Substitutions in a minibinder against the probable polysaccharide deacetylase pdaA

Target, the probable polysaccharide deacetylase pdaA from Dermatophilaceae: MRTSGGRRKAITAAAITGLVVASIGTATTSQAAPKETRKPTATTSAAAAKPVAKPSSKTKKNSKVVYLTFDDGPSPKYTPQVLNLLKQHNAKATFFVLGGNAKNNPSLIKQIRAGGHAIGNHTYTHPWLTKIAPNRIANELTSTDAAIGSRTSCMRPPGGFVNQTVRNAVAKQGKKVVMWTVDASDWSRPGVNTIVNRVMKNTRNGSIVLMHDGGGPRSQSVAALGQVLPKLAKAGYRFETLPQCR

Starting design, a 93-residue minibinder: MEEEFEKAVKNATSKDIDLFIELLREWVKEGDADLDSSSIGKALKEKSEKLLELYKRIVKGDDNISDEDVRELMKVFAQHDISFFKYFLERRK

This is the structural model for those sequences.
């Protein structure tokens, strides 16, 4: 006879149907534009103008910049895959690392640096900074710099939770707060195609793209990055580290 | 958003708690976290070694855990594993 207040039934083989959402990712909104050819209009040259440097296809390439950023790493499983993809595309990015993960993975910190990427501070334990005192905010930042093995110039607040108290505490540590302009929402695991479409639709010159390389299952993030890199490059983007994090 | 996380923990039903556990097990299985030395593991240990042990029991498939104990775990996750807690809230809908 059982009257305990504990949990009794477990669904041991519960397949979380959230993985099936990937079957919806085949929806493309692209449309084939009909080919339209215009006859050239003959125009008589009026005068010898100063040579206007005709942009070559090479100088038009990479005329835009995008700042890819990755939160919550390093992860032994995913950060090497992200680094490999970035290398394959001659891309640089910025990694906002957690102190706990940096402490556990010092060789991955070295690999991020060796790849020419920037490292920002993402706190040690990923707390709500708006819910803790300024001296604890300072400790989260300084302990993470110690785990990284260098003083970082930028940080990103966990969850984007920020107020003036947090900004003041971060500034006292000589750091800049970095938010984002494009949220891939890869953390929600919506399907690879959904992540790719969000990034491609919303990225503009100077965009700061939020993605994740740690802190949870990131197989969709990695797969989406593999598609995003060549698509953005074809769209004329170069991939740089954040200036605030140099 | 902070207030929404706190309310979600306070008002979590048994169904919400079951979902939290199911998603947490899959999250860890597919992730790459050393439970003891990860950022969430450190946060749990700083709060209580009992909470860190509870987390490990849940991940290993122990179902003999009260809703009250899981709710205490959820409080730490809401404050320290924001990606997972957002993921949970989105799936609860």
């Amino acid at each position: 006879m059982r009257t305990s207040g504990g949990r009794r039934k477990a669904i041991t083989a519960a397949a979380i149907t959230g993985l099936v959402v990937a079957s919806i990712g085949t929806a493309t909104t692209s449309q084939a534009a009909p080919k339209e050819t215009r006859k050239p209009t003959a125009t008589t040259s009026a005068a010898a103008a100063k040579p206007v440097a005709k942009p070559s296809s090479k100088t038009k390439k990479n005329s835009k910049v995008v700042y890819l950023t990755f939160d919550d790493g390093p992860s032994p499983k995913y950060t090497p895959q992200v680094l490999n993809l970035l290398k394959q595309h001659n891309a640089k990015a910025t990694f906002f690392v957690l102190g706990g993960n940096a402490k556990n993975n010092p060789s991955l910190i070295k690999q991020i640096r060796a790849g020419g990427h920037a490292i920002g501070n993402h706190t040690y334990t990923h707390p709500w900074l708006t819910k803790i005192a300024p001296n604890r905010i300072a400790n989260e930042l300084t302990s993470t710099d110690a785990a990284i093995g260098s003083r970082t110039s930028c940080m990103r607040p966990p969850g984007g939770f920020v107020n003036q108290t947090v900004r003041n505490a971060v500034a006292k540590q000589g750091k800049k707060v970095v938010m984002w302009t494009v949220d891939a929402s890869d953390w929600s695991r919506p399907g690879v195609n959904t992540i790719v479409n969000r990034v491609m639709k919303n990225t503009r010159n100077g965009s700061i793209v939020l993605m994740h390389d740690g802190g949870g299952p990131r197989s969709q993030s990695v797969a989406a990055l593999g598609q995003v890199l060549p698509k953005l490059a074809k769209a004329g983007y170069r991939f740089e580290t954040l200036p605030q994090c140099r | 958003m902070e207030e929404e996380f706190e309310k979600a923990v306070k008002n979590a039903t048994s169904k919400d708690i079951d979902l939290f556990i199911e998603l947490l097990r899959e999250w860890v299985k597919e992730g790459d976290a050393d439970l003891d030395s990860s950022s969430i593991g450190k946060a749990l240990k700083e709060k209580s070694e009992k909470l860190l042990e509870l987390y490990k029991r849940i991940v290993k498939g122990d179902d003999n855990i009260s809703d009250e104990d899981v709710r205490e775990l959820m409080k730490v996750f809401a404050q320290h594993d924001i990606s997972f807690f957002k993921y949970f809230l989105e799936r609860r809908k």

All structures and outcomes here are computed predictions, and none has been checked by experiment.

Round 1. Is the binder's Glu90Arg variant expected to bind worse than the starting design? Result: Yes, it is predicted to be worse. Glu90, in helix 6, only grazes the target's Trp187 and Ser188, and with arginine the binder cannot be placed reliably. A positive charge may be unwelcome near the target's Arg189. The starting design remains the best design so far.

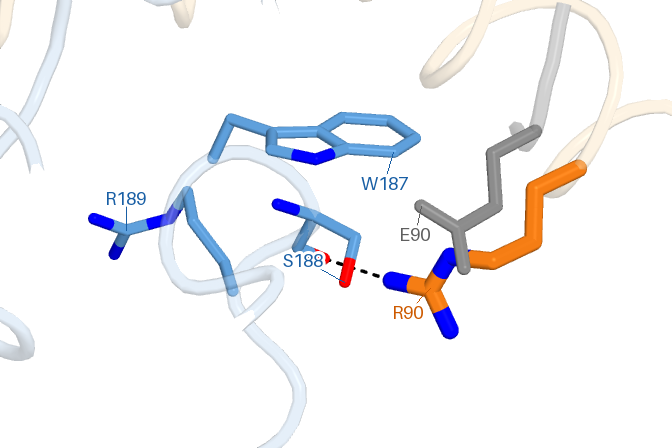
Glu90Arg beside target Trp187, Ser188 and Arg189, with the old side chain gray, the new one orange and target residues blue. Throughout, dashed lines are the polar contacts of just the one model drawn; the text follows the consensus of the predictions, so the two can differ.

Round 2. Is predicted binding stronger or weaker with Glu90Gln? Result: Neither; it is about equal. Glutamine brushes the target's Trp187 and Ser188 just as glutamate does, which suggests that the negative charge is dispensable if size and polarity are preserved. Glu90 stays.

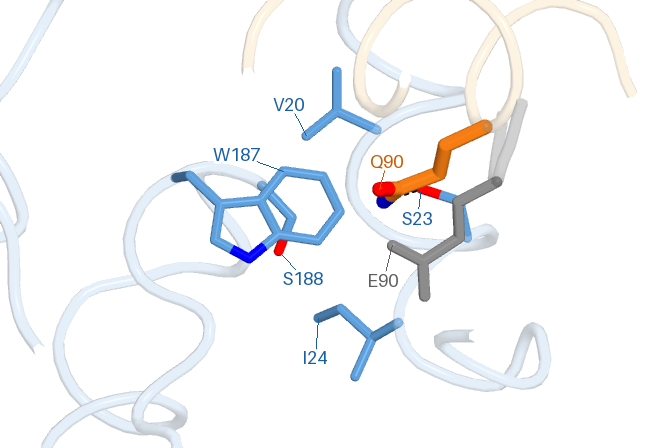
Glu90Gln with target residues including Trp187 and Ser188.

Round 3. Do Glu2Thr and Glu90Leu together sacrifice binding strength? Result: Yes, predicted strength falls. Glu2, in helix 1, lies against the target's Trp128 and Lys131 and hydrogen-bonds to its Thr130. The variant has no dependable bound position. Threonine may be too short, or leucine too nonpolar for the interface edge, but their effects cannot be separated. Neither is kept.

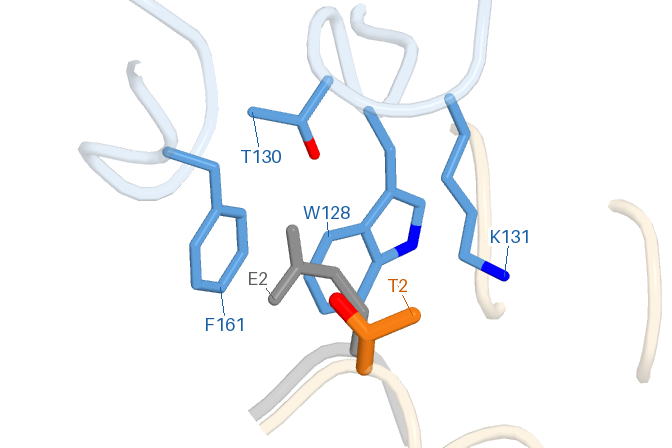
Glu2Thr with target Trp128, Thr130, Lys131 and Phe161.

Round 4. Gain, loss or no change from Asp18Gln with Asp81Asn? Result: Essentially no change is predicted. In helix 2, Asp18 has no lasting contact, whereas glutamine reaches the target's Ile11. Loop residue 81 skims the target's Gly215 in either form, and the binder's Met1 gains contact with the target's Trp128. These additions bring no evident benefit, and the pair is set aside.

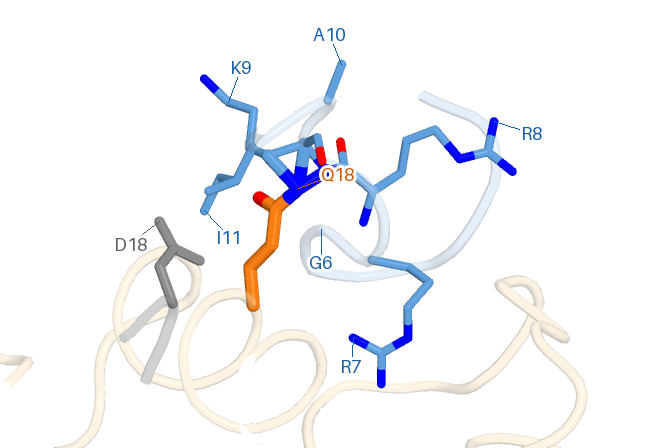
Asp18Gln beside the target stretch from Gly6 to Ile11.

Round 5. Can the Ser38Ile variant out-bind the best design so far? Result: No, it is predicted to fall short. Ser38 sits in a loop, lightly touching the target's Asn101 and Asn104. With isoleucine the modelled complex becomes uncertain, perhaps because a branched, nonpolar side chain fits poorly beside these polar amides. Serine stays.

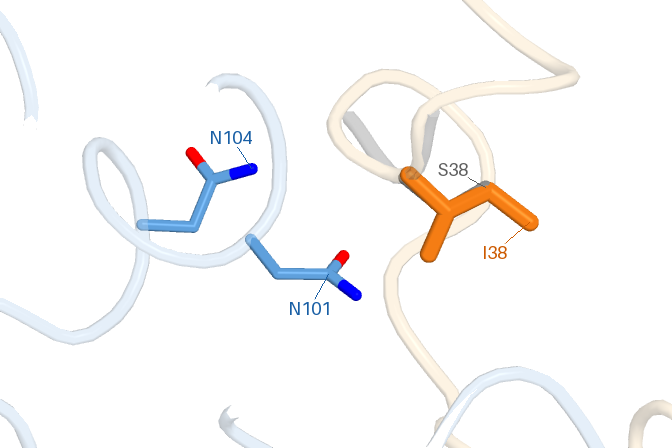
Ser38Ile with target Asn101 and Asn104.

Round 6. Does Leu23Ala make the association less stable? Result: Yes, it is predicted to be less stable. Leu23, in helix 2, makes a hydrophobic contact with the target's Ile16, and the alanine variant finds no convincing placement. Leucine's particular shape may matter, either there or within the binder itself. It is retained.

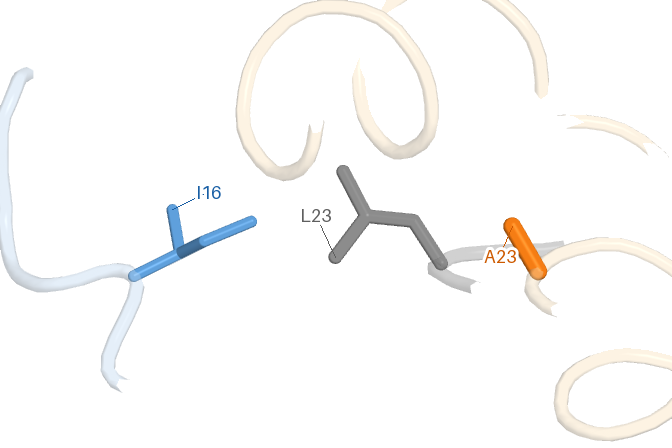
Leu23Ala with target Ile16.

Round 7. Should Tyr87Ser bind worse than the best design so far? Result: Yes, worse binding is predicted. Tyr87, in helix 6, rests against the target's Ser188 and Arg189. Serine keeps a hydroxyl but gives up the ring, and the binder's position becomes doubtful. The broad aromatic surface is probably what counts, and Tyr87 stays.

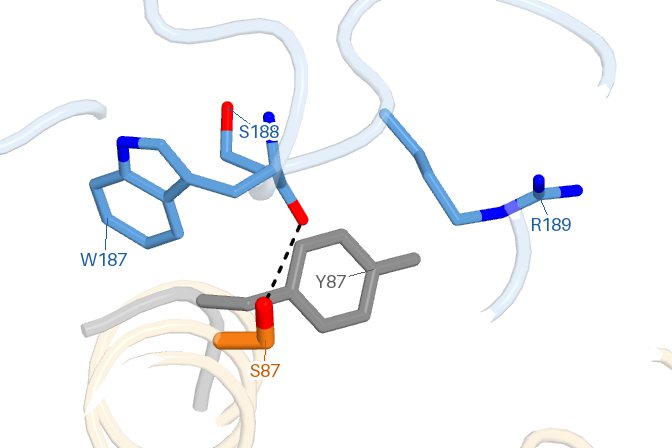
Tyr87Ser with target Trp187, Ser188 and Arg189.

Round 8. Stronger or weaker with Asp32Gly and Asn64Asp? Result: Neither; predicted binding is about equal. Both lie in binder loops. Glycine loses Asp32's hydrogen bond to the target's Ser75, while residue 64 shifts its faint contact from the target's Arg7 to Gly5 and Gly6. Elsewhere, binder Glu2 gains a salt bridge to target Lys131, and binder Trp27 settles against target Gly215. Gains and losses may cancel, and the pair is not carried forward.

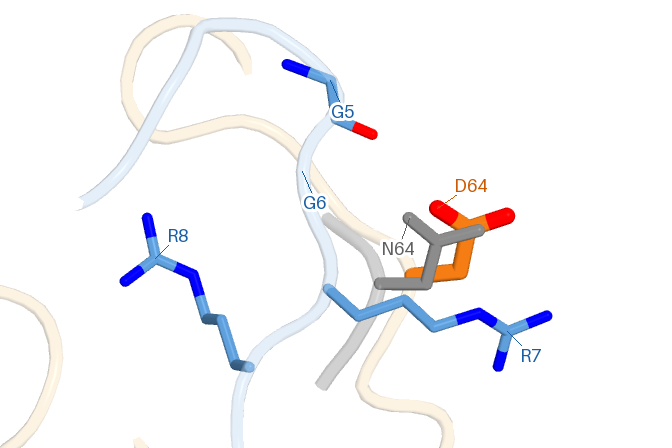
Asn64Asp with target Gly5, Gly6, Arg7 and Arg8.

Round 9. Does Ser66Pro cost binding strength? Result: No, predicted strength is preserved. Loop residue Ser66 only grazes the target's Gly6, and proline makes no lasting contact. So marginal a touch apparently adds little. The best design so far is unchanged.

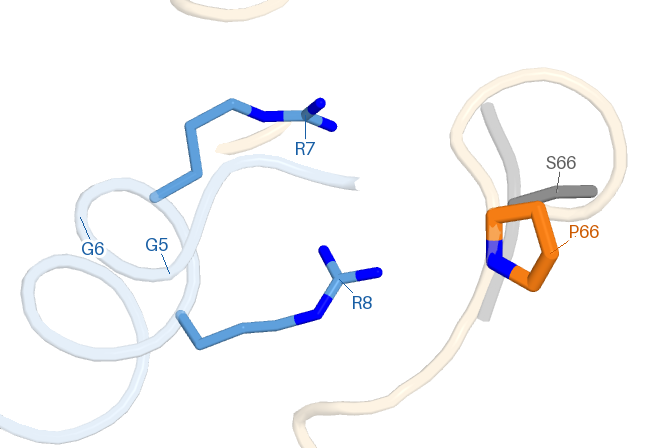
Ser66Pro beside the target stretch from Gly5 to Arg8.

Round 10. Gain, loss or no change from Glu30Ile with Ser83Asn? Result: A predicted loss. Glu30, in helix 2, lies against the target's Pro217 and hydrogen-bonds through its backbone to the target's Lys77 and Tyr78. Ser83, in helix 6, skims the target's Asp72, Trp187, His212 and Arg218. The variant cannot be positioned with confidence. Branched isoleucine might disturb the backbone bonding, but this round cannot assign blame. Both substitutions are dropped.

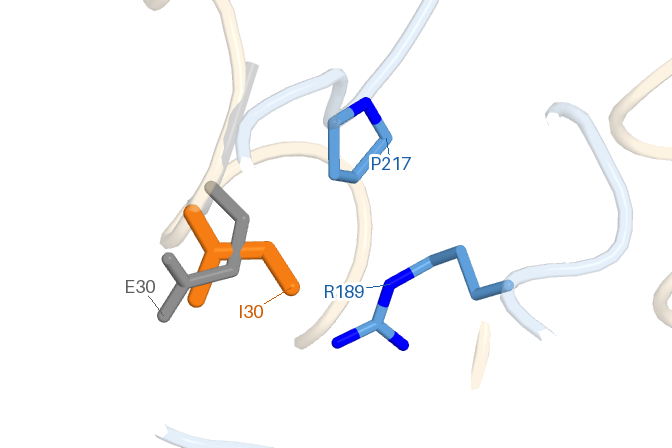
Glu30Ile with target Arg189 and Pro217.

Round 11. Can a variant with Met1Tyr and Lys86Ile out-bind the best design so far? Result: No, it falls short in the prediction. The binder's terminal Met1 leans on the target's Phe161, and Lys86, in helix 6, lies against the target's Trp187. No reliable complex emerges after the change. Long, flexible side chains may follow these rings better than stiffer ones, though either substitution could be responsible. Neither is kept.

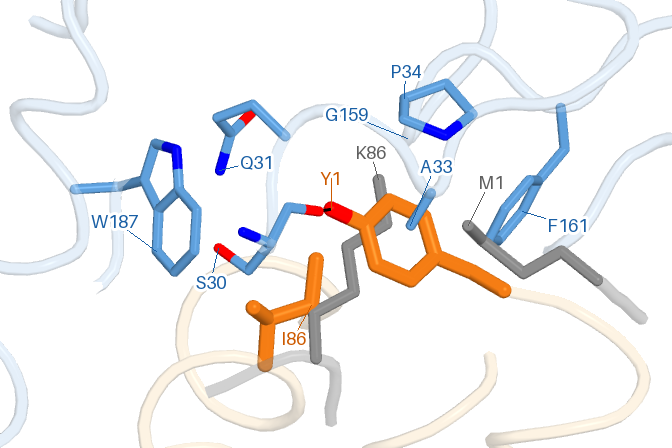
Met1Tyr and Lys86Ile with target residues including Gly159, Phe161 and Trp187.

Round 12. Does Asp32Gly alone make the association less stable? Result: No, predicted stability is about the same. The loop again loses its hydrogen bond to the target's Ser75, and the binder's Glu2 loses its bond to the target's Thr130. Neither bond appears essential. Without an improvement, Asp32 stays.

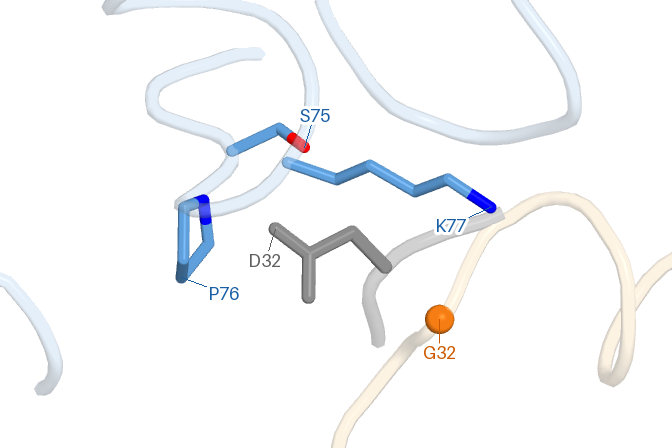
Asp32Gly with target Ser75, Pro76 and Lys77.

Round 13. Is Ile82His expected to bind worse than the best design so far? Result: No, it is predicted to bind better. Ile82, in helix 6, nestles among the target's His126, Trp128, Pro158 and Phe161. Histidine keeps these contacts and adds a hydrogen bond to Trp128, while the binder's Glu90 closes in on the target's Trp187. A flat, polar ring seems to suit this largely aromatic patch. The variant becomes the best design so far.

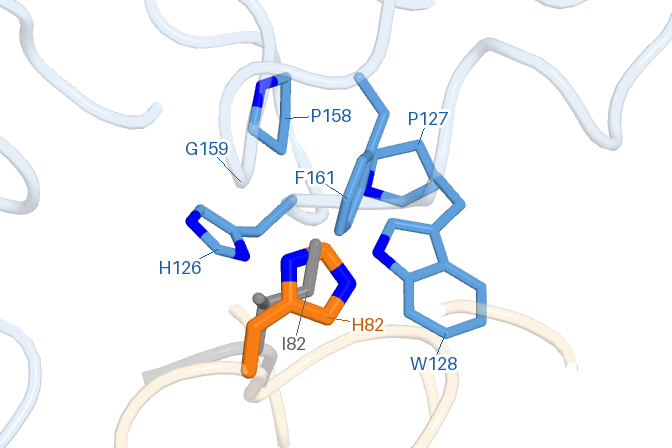
Ile82His with target residues including His126, Trp128, Pro158 and Phe161.

Round 14. Stronger or weaker with Glu2Gln and Ser39Ala? Result: Much stronger, according to the prediction. Gln2 still lies against the target's Trp128 and Lys131, without Glu2's bond to Thr130. In helix 3, Ala39 keeps serine's contact with the target's Thr125 but loses the Leu98 contact and the hydrogen bond to the Tyr124 backbone.

Elsewhere, binder Asp34 gains a hydrogen bond to target Asn104 as binder Ser37 loses its backbone bond there. The backbone of binder Ala78 bonds to target Trp128, and binder His80 presses against target Thr125. The binder's His82 loses its Trp128 bond and Phe161 contact. The interface may be settling into a better fit, but these exchanges do not clearly explain so large a gain, and neither substitution can be credited alone. Both are carried forward.

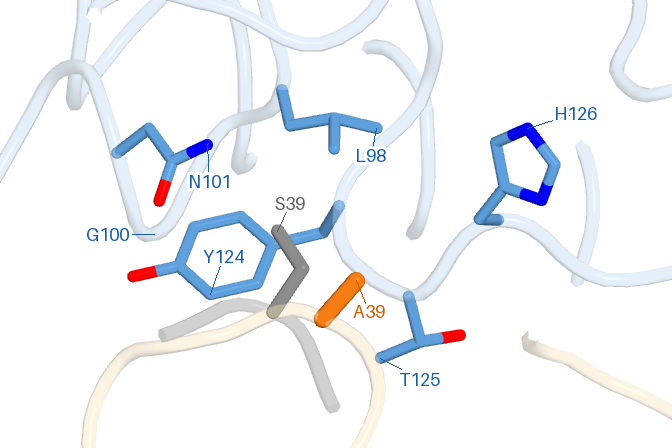
Ser39Ala with target residues including Leu98, Tyr124 and Thr125.

Round 15. Does Ser14Gln sacrifice binding strength? Result: No, predicted strength holds about steady. Ser14, in helix 2, brushes the target's Arg2, while glutamine finds no regular partner. The binder's His80 also loses a hydrogen bond to the target's Thr125, with little apparent cost. Position 14 looks peripheral, and serine stays.

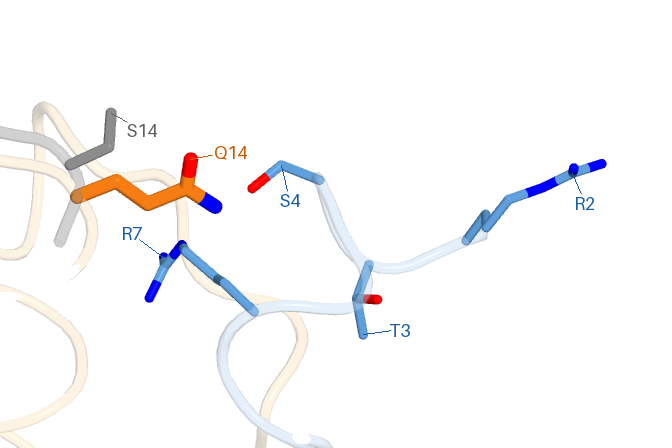
Ser14Gln with target Arg2, Thr3, Ser4 and Arg7.

Round 16. Gain, loss or no change from Gln2Glu with His82Ile? Result: A predicted loss. These reversions leave Ala39 as the only difference from the start. Glu2 recovers its hydrogen bond to the target's Thr130, and Ile82 reaches the target's Phe161 again, so the added contacts do not explain the decline. Gln2, His82 or both apparently contribute alongside Ala39, and both are retained.

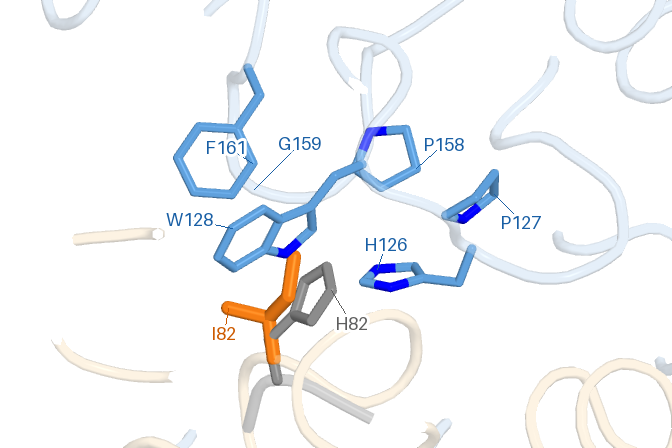
His82Ile with target residues including His126, Trp128, Pro158 and Phe161.

Round 17. Can Leu23Met out-bind the best design so far? Result: No, it is predicted to fall far short. In this background neither leucine nor methionine touches the target consistently, and the binder's Arg91 even gains contact with the target's Val20. The contacts do not account for the drop. Since alanine also fares worse, leucine may help hold helix 2 in position. Leu23 stays.

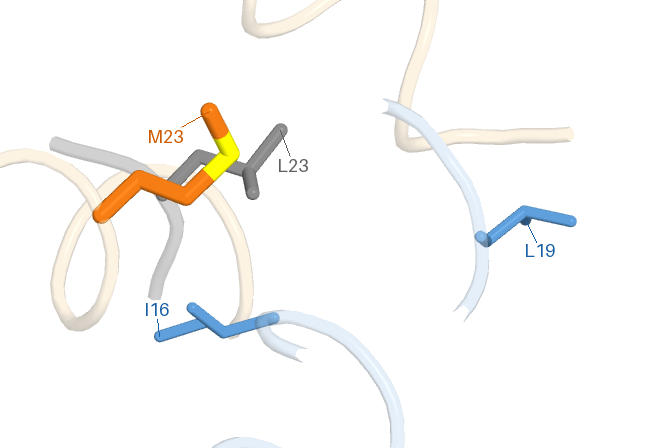
Leu23Met with target Ile16 and Leu19.

Round 18. Does Ser83Asn alone make the association less stable? Result: No, it is predicted to become more stable. Ser83 only skims the target's Trp187 and Arg218. The longer asparagine rests against Trp187 and hydrogen-bonds to the target's His212, so its amide seems to bridge a gap that serine leaves. This points to Glu30Ile as the likelier problem in round 10, although the backgrounds differ. Asn83 is kept.

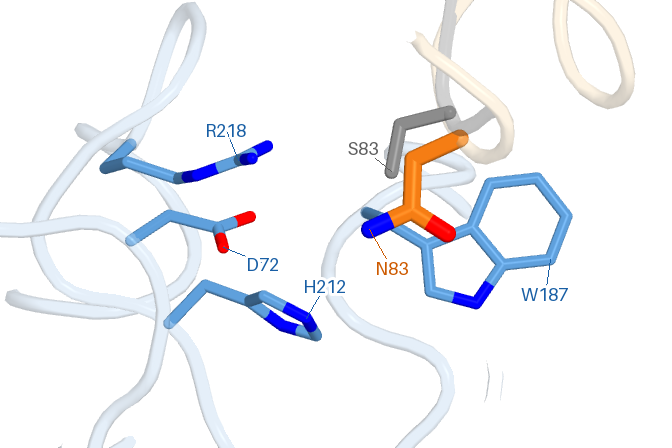
Ser83Asn with target Asp72, Trp187, His212 and Arg218.

The best design overall carries Glu2Gln, Ser39Ala, Ile82His and Ser83Asn. It is predicted to bind far better than the start, with a confidently modelled interface.

Final design: MQEEFEKAVKNATSKDIDLFIELLREWVKEGDADLDSSAIGKALKEKSEKLLELYKRIVKGDDNISDEDVRELMKVFAQHDHNFFKYFLERRK

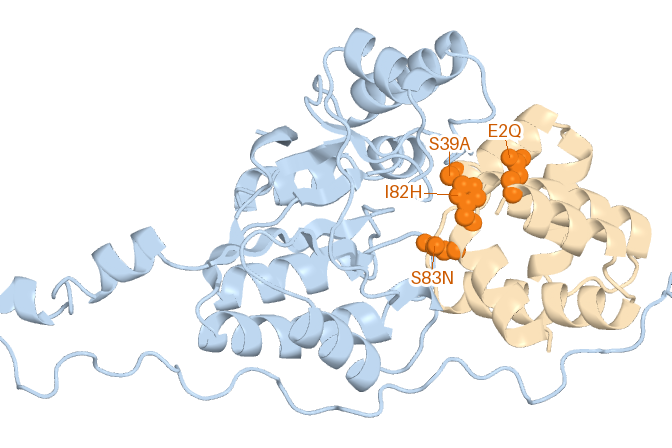
The whole final complex, with the target pale blue, the binder pale orange and side chains that differ from the start as orange spheres.

What does this target want from a binder? The predictions favor a helix 6 that fits its aromatic loops: a polar ring, His82, against target His126, Trp128 and Pro158; an amide, Asn83, reaching target Trp187 and His212; and an aromatic Tyr87 over target Trp187, Ser188 and Arg189. The binder's Met1, Gln2 and Phe5 also gather around target Trp128, while its Trp27 and Glu30 hold the loop around target Pro217. Neutral Gln2 and small Ala39 are favored as a pair.

The predictions also favor keeping leucine at binder position 23, small polar serine at 38, and glutamate or glutamine at 90. They disfavor alanine or methionine at 23, isoleucine at 38, serine at 87 and arginine at 90. Met1, Glu30 and Lys86 are safest left alone, though the evidence comes only from paired substitutions. The changes tried at binder positions 14, 18, 32, 64, 66 and 81 make little predicted difference, and an added contact does not by itself signal a better design.